# Substitutions in a minibinder against a bacterial DUF7831 domain-containing protein

Target sequence: MERIITEEYLIENPTHIFVFGDNLLRKGKKGASELRDLPNVLGFITKKYPNYKDSSYYHPEEYKTVFENEFDMLTAMIQVKHDNIFLISKLGSGLANKYGIWEKIICNRLKELIEVDNVEFLFDFEN

Starting binder sequence: SILLEYLEELFEILSDGNGLKLAMDVFEIIIKARSGSSNKELIKSLEKLSKKVKKEKKKHPDNTTYKKALKLIKKIIKYLKKQ

Computed backbone of the complex, before any changes:
């Protein structure tokens, strides 16, 4: 079950940082990205464009480098901002998972963060 | 490397405030530097970042973070021009 983060929650908890799946243009406000303009949100690239065309979704082979750059940025932020709590949504699990990037790339790398003090997962890993 | 140490310091400075988006911009410059982008391209990116930091400084005149960031950006550009 995935926990839903609201605008009210983020306003009331300014030291919590919501991490949501985003596109290369960092545009659109459908779903979790509706919170995009708040100061305590962080986009993590999981798709190319903010539309529903097949060309907007990454195949795993082309996503690997994009993911590693995003994961490096996320982990660097987590390390620097140790007084903030990073609320990580199930990145790449919805439409962005058209070609299986969650199972092949994202899931196992996010599991590396399970023991990190200032990280909270808004979902359950396969259990 | 000296360049990456400067960029990491800039990242930390801009991460401290409510400047997550500016910190993301710095990290993209770090990626370019790691990937072997030319000094000319890095300077271009830093000048673009400097404009964004100046805009945030105007919005938050009491926040010393942006002044510190601008000083460091200038130092990094000077370093890159000497290479």
């Amino acid at each position: 079950m995935e926990r839903i983060i609201t605008e009210e929650y983020l306003i009331e908890n300014p030291t919590h940082i919501f991490v949501f799946g985003d596109n290369l243009l960092r545009k659109g406000k459908k779903g979790a990205s509706e919170l995009r303009d708040l100061p305590n949100v962080l986009g993590f690239i999981t798709k190319k464009y903010p539309n529903y065309k097949d060309s907007s979704y990454y195949h795993p082979e082309e996503y690997k480098t994009v993911f590693e750059n995003e994961f490096d940025m996320l982990t660097a932020m987590i390390q620097v901002k140790h007084d903030n709590i990073f609320l990580i949504s199930k990145l790449g699990s919805g439409l962005a998972n058209k070609y299986g990037i969650w199972e092949k790339i994202i899931c196992n790398r996010l599991k590396e963060l399970i023991e990190v003090d200032n990280v909270e997962f808004l979902f359950d890993f396969e259990n | 490397s000296i360049l990456l140490e400067y960029l990491e310091e800039l990242f930390e400075i801009l991460s401290d405030g409510n400047g997550l988006k500016l910190a993301m911009d710095v990290f993209e410059i770090i990626i370019k530097a790691r990937s072997g982008s030319s000094n000319k391209e890095l300077i271009k990116s830093l000048e673009k970042l400097s404009k964004k930091v100046k805009k945030e400084k105007k919005k938050h005149p009491d926040n010393t973070t942006y002044k510190k960031a601008l000083k460091l950006i200038k130092k990094i550009i000077k370093y890159l021009k000497k290479q």

Every structure and binding change described here is a computational prediction, not an experimental observation.

## Round 1: F11L

Q: Is predicted binding better after F11L, or not?

A: No, it is much worse. In the binder's first helix, Phe11 rests against the target's Ala76, Met77 and Val80. Leucine only grazes Met77, and the binder's Leu20 loses its own contact with that residue. Leucine is still hydrophobic, so the likely problem is that it cannot cover this patch as the broad aromatic ring does.

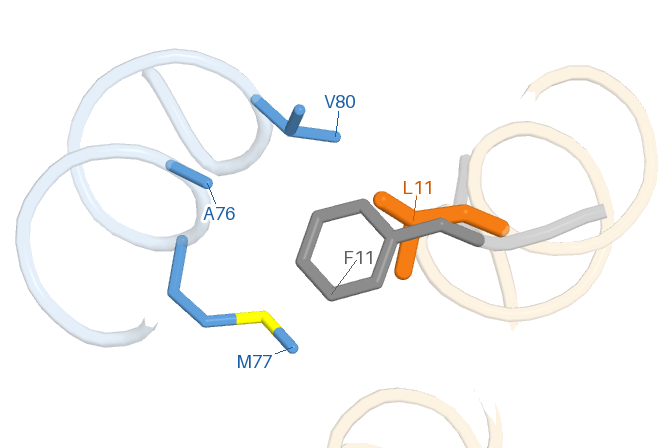
F11L beside target Ala76, Met77 and Val80, with the old side chain gray, the new one orange and target residues blue. Only one of the repeated predictions is pictured each time, with dashes for its possible hydrogen bonds; the text follows the consensus of the predictions, so the two can differ.

## Round 2: F27I and E28M

Q: Would you expect F27I with E28M to help this binder engage the target?

A: No, the pair should hinder engagement severely. In the binder's second helix, Phe27 lies against the target's Asp72, Met73 and Ala76, while Glu28 forms a salt bridge with target Arg26. With both the ring and the charge gone, the variant has no reliable placement on the target. Either loss could be responsible.

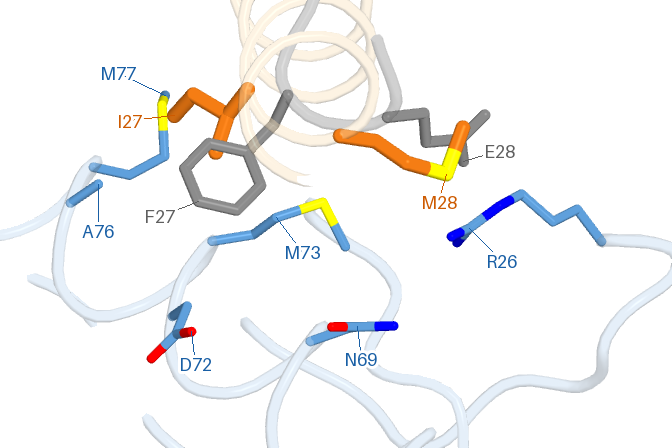
F27I and E28M with target Arg26, Asp72, Met73 and Ala76.

## Round 3: F11N and G17Q

Q: Is F11N with G17Q predicted to be affinity-enhancing, affinity-reducing or affinity-neutral?

A: Affinity-reducing, by a wide margin, and the predicted binding position becomes uncertain. Small, polar asparagine seems a poor match for the nonpolar patch under binder Phe11. Binder Gly17, in the first helix, has no regular target contact, but its replacement could also contribute.

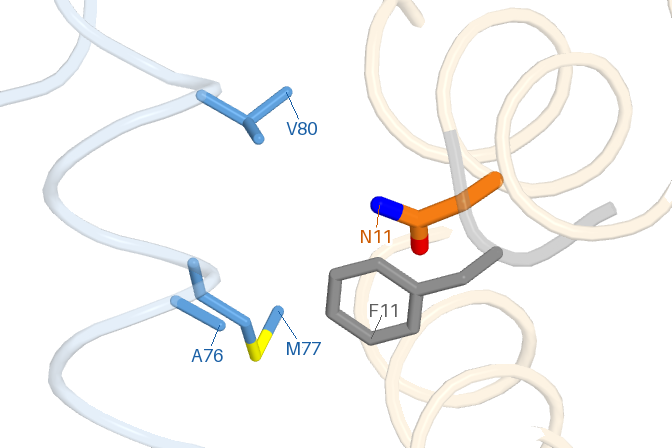
F11N near target Ala76, Met77 and Val80.

## Round 4: E12Q

Q: Tell me plainly whether E12Q helps or harms predicted binding.

A: Neither, really. Glutamate and glutamine at this position in the binder's first helix both touch the target's Val80. They have nearly the same shape, and the contact apparently needs no charge. The starting design remains the running best.

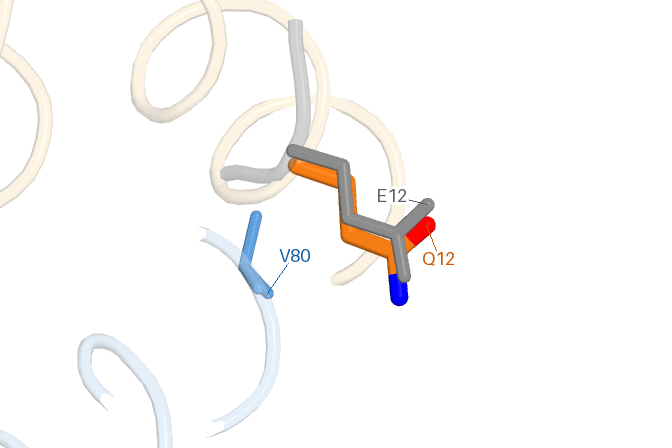
E12Q beside target Val80.

## Round 5: I31V and R34I

Q: Is modelled binding better after I31V with R34I, or not?

A: No, it is far worse. On the binder's second helix, Ile31 meets the target's Asn69 and Arg34 forms a salt bridge with target Asp72. The variant cannot be docked with confidence. Valine removes just one carbon, whereas isoleucine removes a charge, making R34I the stronger suspect, though this round cannot separate them.

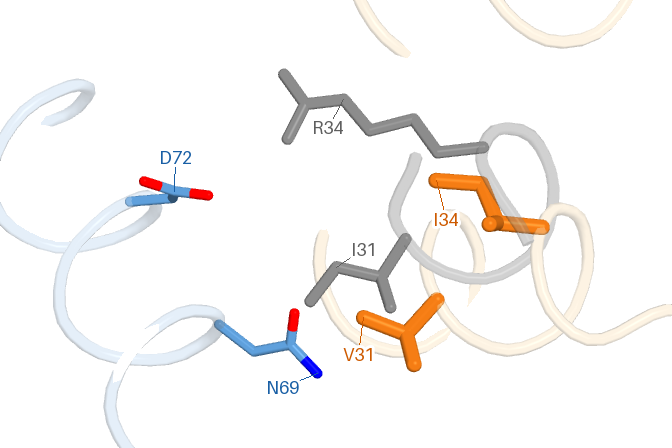
I31V and R34I with target Asn69 and Asp72.

## Round 6: F27A

Q: Would you expect F27A to help the binder engage the target?

A: No, it should hinder engagement greatly. Alanine removes the binder ring that lies across the target's Asp72, Met73 and Ala76, and the model finds no dependable bound arrangement. This single substitution suggests that Phe27 is an anchor, and that its loss may be enough to explain round 2.

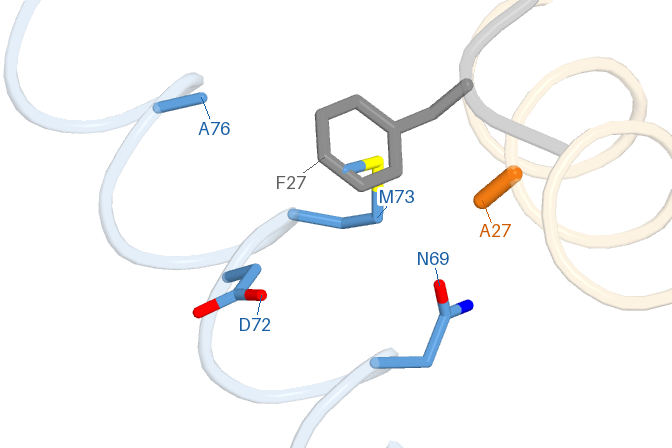
F27A near target Asn69, Asp72, Met73 and Ala76.

## Round 7: D16K

Q: Categorise the predicted effect of D16K: affinity-enhancing, affinity-reducing or affinity-neutral.

A: Affinity-enhancing. Asp16, in the binder's first helix, only brushes the target's Lys81, while the longer lysine settles against target Val80, probably using its hydrocarbon stretch. Binder Met24 also gains contact with target Met77, although binder Phe11 loses Val80 and Leu20 loses Lys81. The benefit may therefore involve a small rearrangement of the interface. D16K joins the running best.

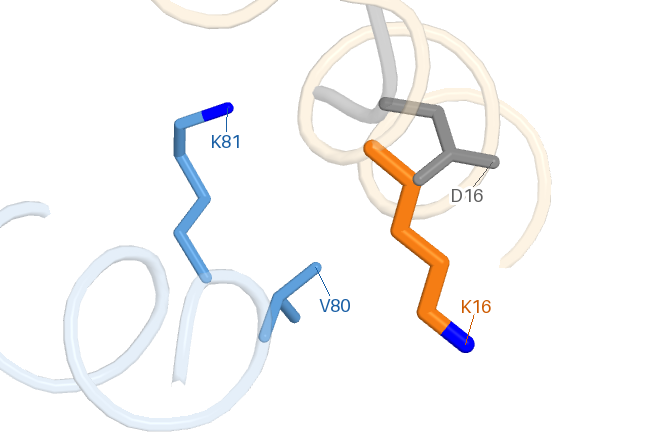
D16K beside target Val80 and Lys81.

## Round 8: R34A

Q: Plainly, is R34A predicted to help or harm binding?

A: It harms it badly. Binder Arg34 pairs with the target's negatively charged Asp72, whereas short, neutral alanine makes no lasting target contact. The long, positive side chain appears important here, which strengthens the suspicion about R34I in round 5.

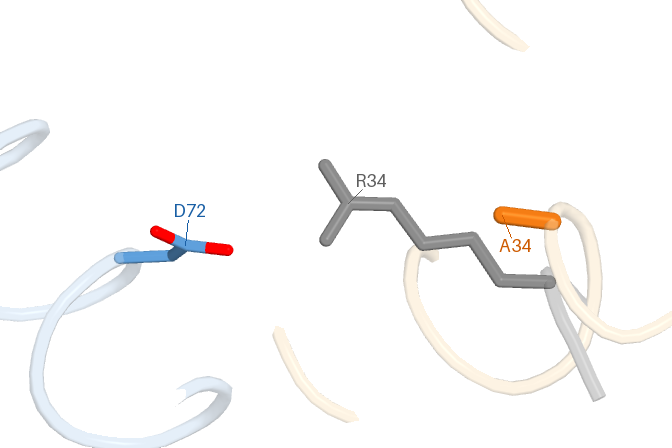
R34A near target Asp72.

## Round 9: E28L

Q: After E28L, is predicted binding better or not?

A: It is worse. Leucine cannot replace the salt bridge between binder Glu28 and target Arg26, and finds no stable partner of its own. Farther away, binder Glu12 loses contact with target Val80, and binder Ser15 no longer nestles against target Lys81. A hydrophobic side chain seems ill suited to this charged neighbourhood.

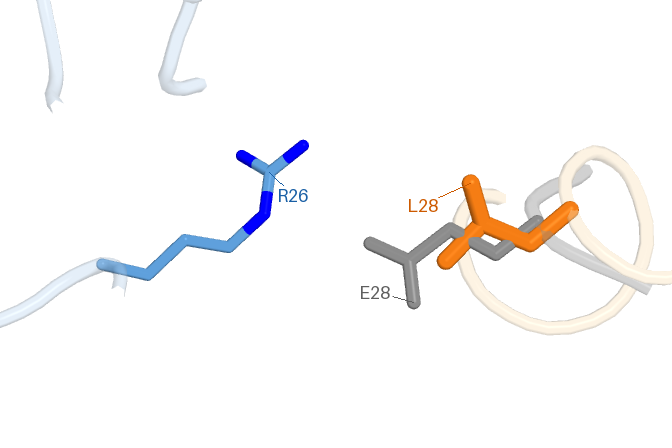
E28L near target Arg26.

## Round 10: K16R and E28D

Q: Would you expect K16R with E28D to help engagement?

A: No, predicted engagement seems essentially unaffected. Binder Arg16 touches target Val80 as lysine does. The shorter binder Asp28 keeps its negative charge but loses the salt bridge to target Arg26, and binder Glu12 loses Val80. Either that bridge is dispensable when the position stays acidic, or Arg16 compensates. Neither substitution is kept.

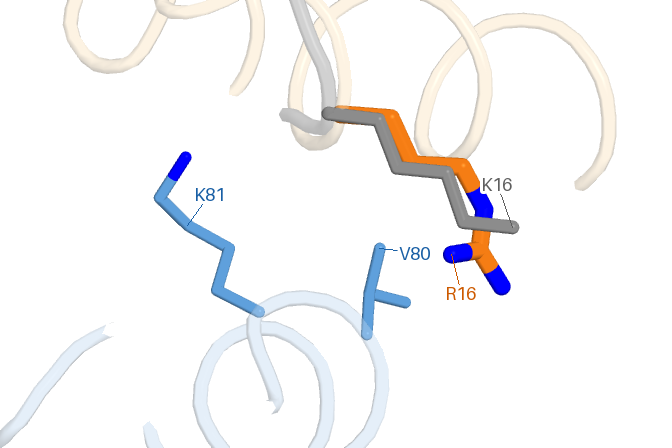
K16R beside target Val80 and Lys81.

## Round 11: S15A

Q: Does S15A come out as affinity-enhancing, affinity-reducing or affinity-neutral in the prediction?

A: Affinity-enhancing. In the binder's first helix, Ser15 touches the target's Val80 and Lys81 and makes a backbone hydrogen bond to Lys81. Alanine gives up Val80 but keeps both interactions with Lys81. Binder Phe11 regains Val80, and binder Ala23 takes over from Met24 in touching target Met77. The serine hydroxyl seems unnecessary, and small, helix-favoring alanine may seat the helix better. S15A is carried forward alongside D16K.

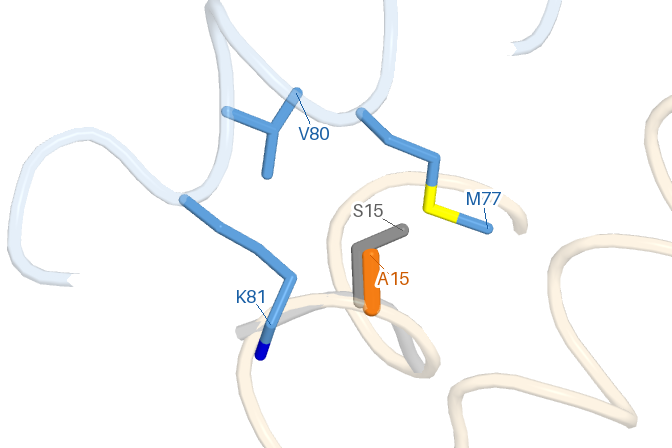
S15A with target Met77, Val80 and Lys81.

## Round 12: A15Y

Q: Tell me plainly what A15Y is predicted to do to binding: help or harm?

A: Harm, and greatly. Binder Ala15 sits close enough to target Lys81 for a backbone hydrogen bond, and with tyrosine the model cannot settle on a trustworthy complex. There is probably too little room for a large ring.

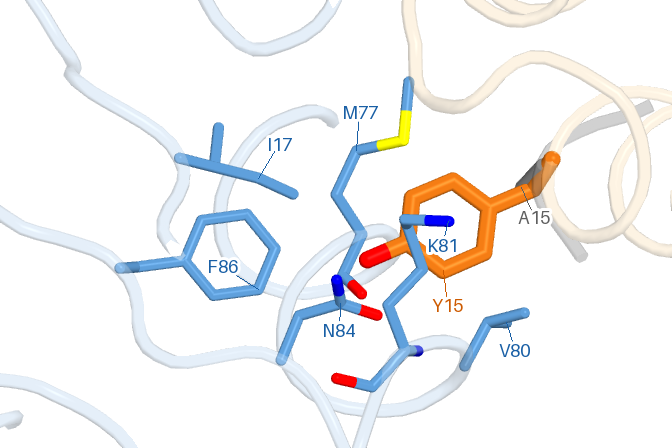
A15Y overlaid on the earlier design's pose, near target Ile17, Met77, Val80 and Lys81.

## Round 13: F11I and M24W

Q: Is computed binding better after F11I with M24W, or not?

A: No, it is worse. Binder Ile11 fails to hold the patch that Phe11 covers. In the binder's second helix, Met24 touches target Leu42 and Met73. Tryptophan keeps both, adds Leu74 and Met77, and hydrogen-bonds to the backbone of target Gly43.

Elsewhere, binder Lys21 gains target Pro39, and binder Phe27 replaces Ala23 against target Met77. Both Phe27 and Arg34 lose target Asp72. The new contacts apparently do not repay the losses, but the effect of M24W alone remains unknown.

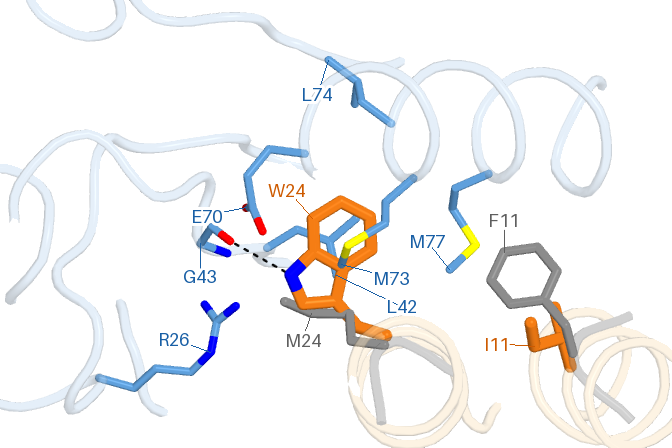
F11I and M24W, with target Leu42, Gly43, Met73, Leu74 and Met77.

## Round 14: A15W and M24F

Q: Would you expect A15W with M24F to help the binder engage its target?

A: No, they should hinder it severely. Rings replace binder Ala15, beside target Lys81, and binder Met24, beside target Leu42 and Met73, and no convincing binding position emerges. Crowding at position 15 would fit the tyrosine result, although M24F may share the blame.

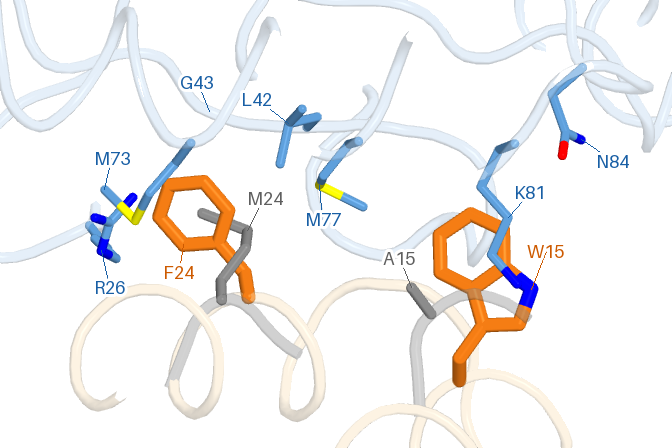
A15W and M24F with target Leu42, Met73, Met77 and Lys81.

## Round 15: N39D

Q: Categorise N39D by its predicted effect: affinity-enhancing, affinity-reducing or affinity-neutral.

A: Affinity-neutral. This position lies in the binder's third helix, away from the interface, and neither asparagine nor aspartate engages the target. The added charge seems to matter little, and the running best is unchanged.

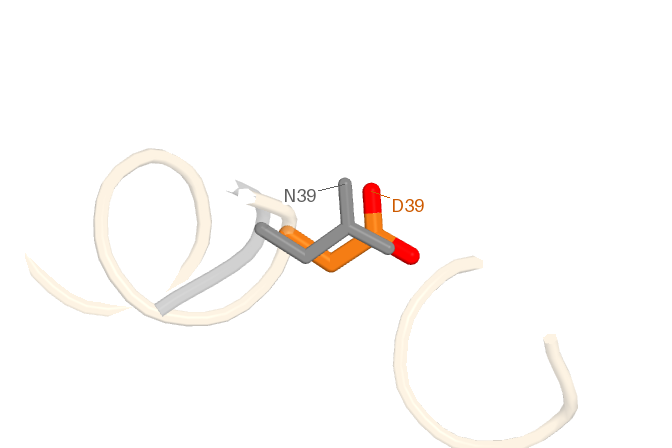
N39D, with no target residue close enough to be drawn.

## Round 16: G19Q and I31V

Q: In plain terms, do G19Q and I31V together help or harm modelled binding?

A: They help. Position 19, in a binder loop, has no consistent target contact as glycine or glutamine, and binder Val31 touches target Asn69 as isoleucine does. These contacts alone do not explain the gain. However, binder Asn18 gains a hydrogen bond to target Lys81, and binder Leu20 trades target Leu42 for Lys81.

Replacing flexible glycine may reshape the loop, but neither substitution can be credited alone. Both join the running best.

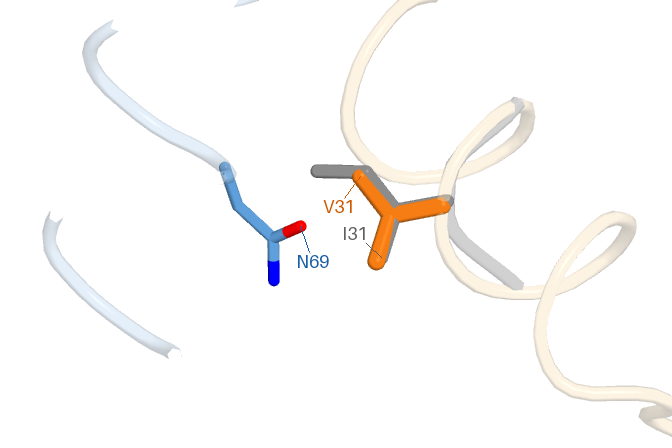
I31V beside target Asn69.

## Round 17: F11V and K21W

Q: Is binding predicted to be better after F11V with K21W, or not?

A: No, it is much worse. Binder Val11 only skims target Met77. Lys21, in the binder's second helix, hydrogen-bonds to the backbone of target Arg36 and Leu38, while tryptophan holds no target contact. Binder Leu20 also loses target Asn40, and binder Met24 loses target Met73. Both substitutions remove interactions, so either could drive the decline.

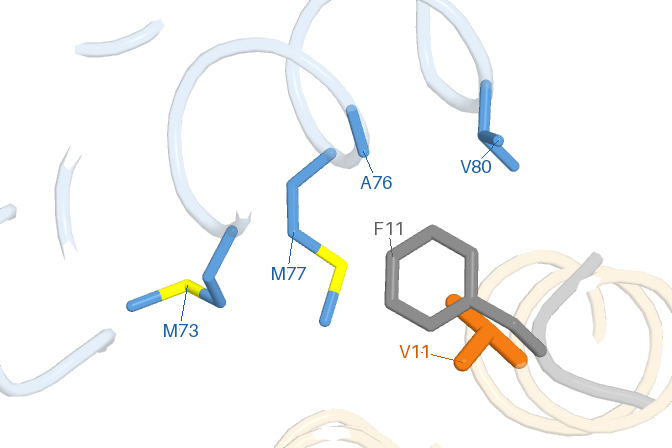
F11V near target Met73, Ala76, Met77 and Val80.

## Round 18: L20F

Q: Would you expect L20F to help engagement?

A: No, it should hinder it. Leu20, in the binder's second helix, fits among the target's Ile17, Asn40, Met77 and Lys81. Phenylalanine loses Asn40 and keeps the rest, while binder Lys16 gains a backbone hydrogen bond to Lys81. The larger, flat ring probably fits this site less well than branched leucine.

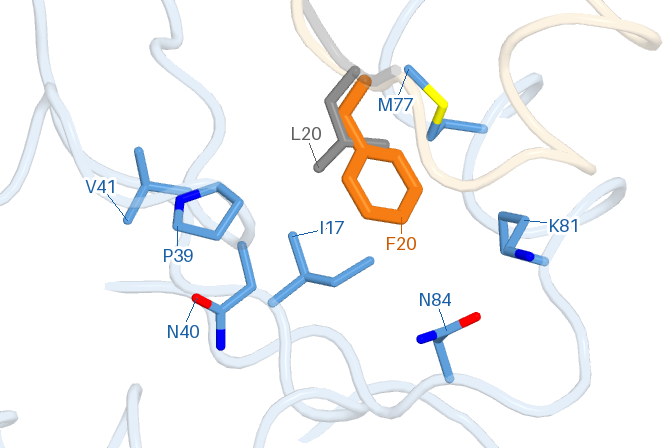
L20F among target Ile17, Asn40, Met77 and Lys81.

## Round 19: N18D

Q: Is N18D expected to be affinity-enhancing, affinity-reducing or affinity-neutral?

A: Affinity-neutral. In the binder's loop, Asn18 hydrogen-bonds to target Lys81, and aspartate turns this into a salt bridge. Charged groups give up favorable interactions with water when they pair, which may cancel the benefit. Asn18 stays.

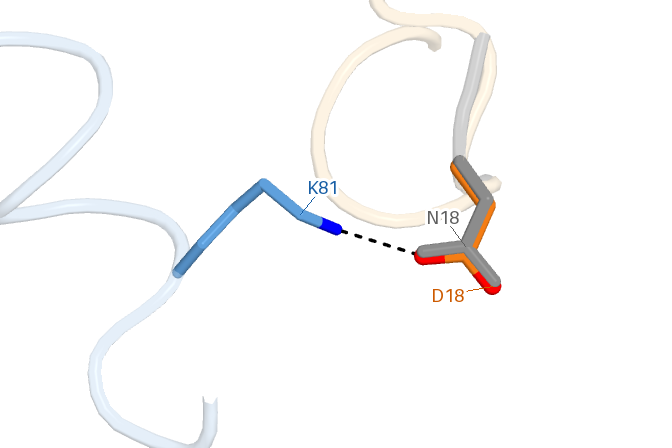
N18D beside target Lys81.

## The resulting design

The overall best design carries S15A, D16K, G19Q and I31V. It is predicted to bind far better than the starting design, and its interface is modelled with confidence.

Final binder sequence: SILLEYLEELFEILAKGNQLKLAMDVFEIIVKARSGSSNKELIKSLEKLSKKVKKEKKKHPDNTTYKKALKLIKKIIKYLKKQ

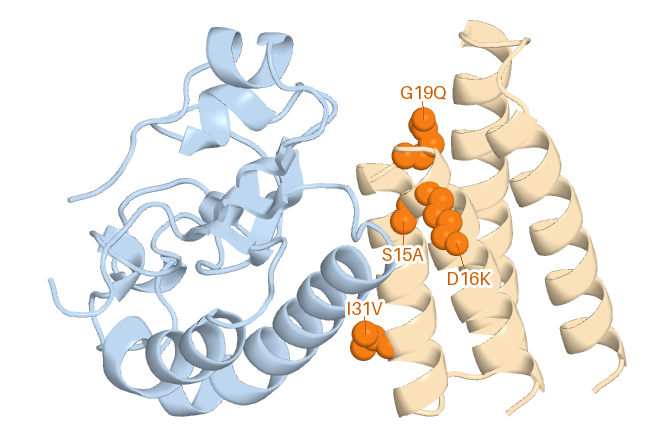
The whole final complex, with the target pale blue, the binder pale orange and the side chains that differ from the start as orange spheres.

## What this target wants from a binder

The predictions favor aromatic coverage of the target helix running through Asp72 to Val80. Binder Phe11 covers Ala76, Met77 and Val80, while Phe27 lies against Asp72 and Met73. Every variant with a smaller side chain at either position fares worse. Next to these rings, the preferred design has binder Leu20 between target Ile17 and Met77, and binder Met24 against target Leu42 and Met73.

Among the polar contacts, the evidence is strongest for binder Arg34 opposite target Asp72. Binder Glu28 is preferable to leucine opposite target Arg26, though its salt bridge may not be essential. Binder Lys21 bonds to the target's backbone at Arg36 and Leu38, but its value is not tested alone.

Near target Val80 and Lys81, the predictions favor a small alanine at binder position 15, a long side chain such as lysine at 16, and a hydrogen-bonding partner at 18, where charge adds nothing evident. Binder Gln19 and Val31 are supported as a pair, and positions 12 and 39 tolerate the similar-sized replacements tried.

The predictions argue against shrinking either phenylalanine, removing Arg34, making position 28 hydrophobic, or placing aromatic rings at positions 15 or 20.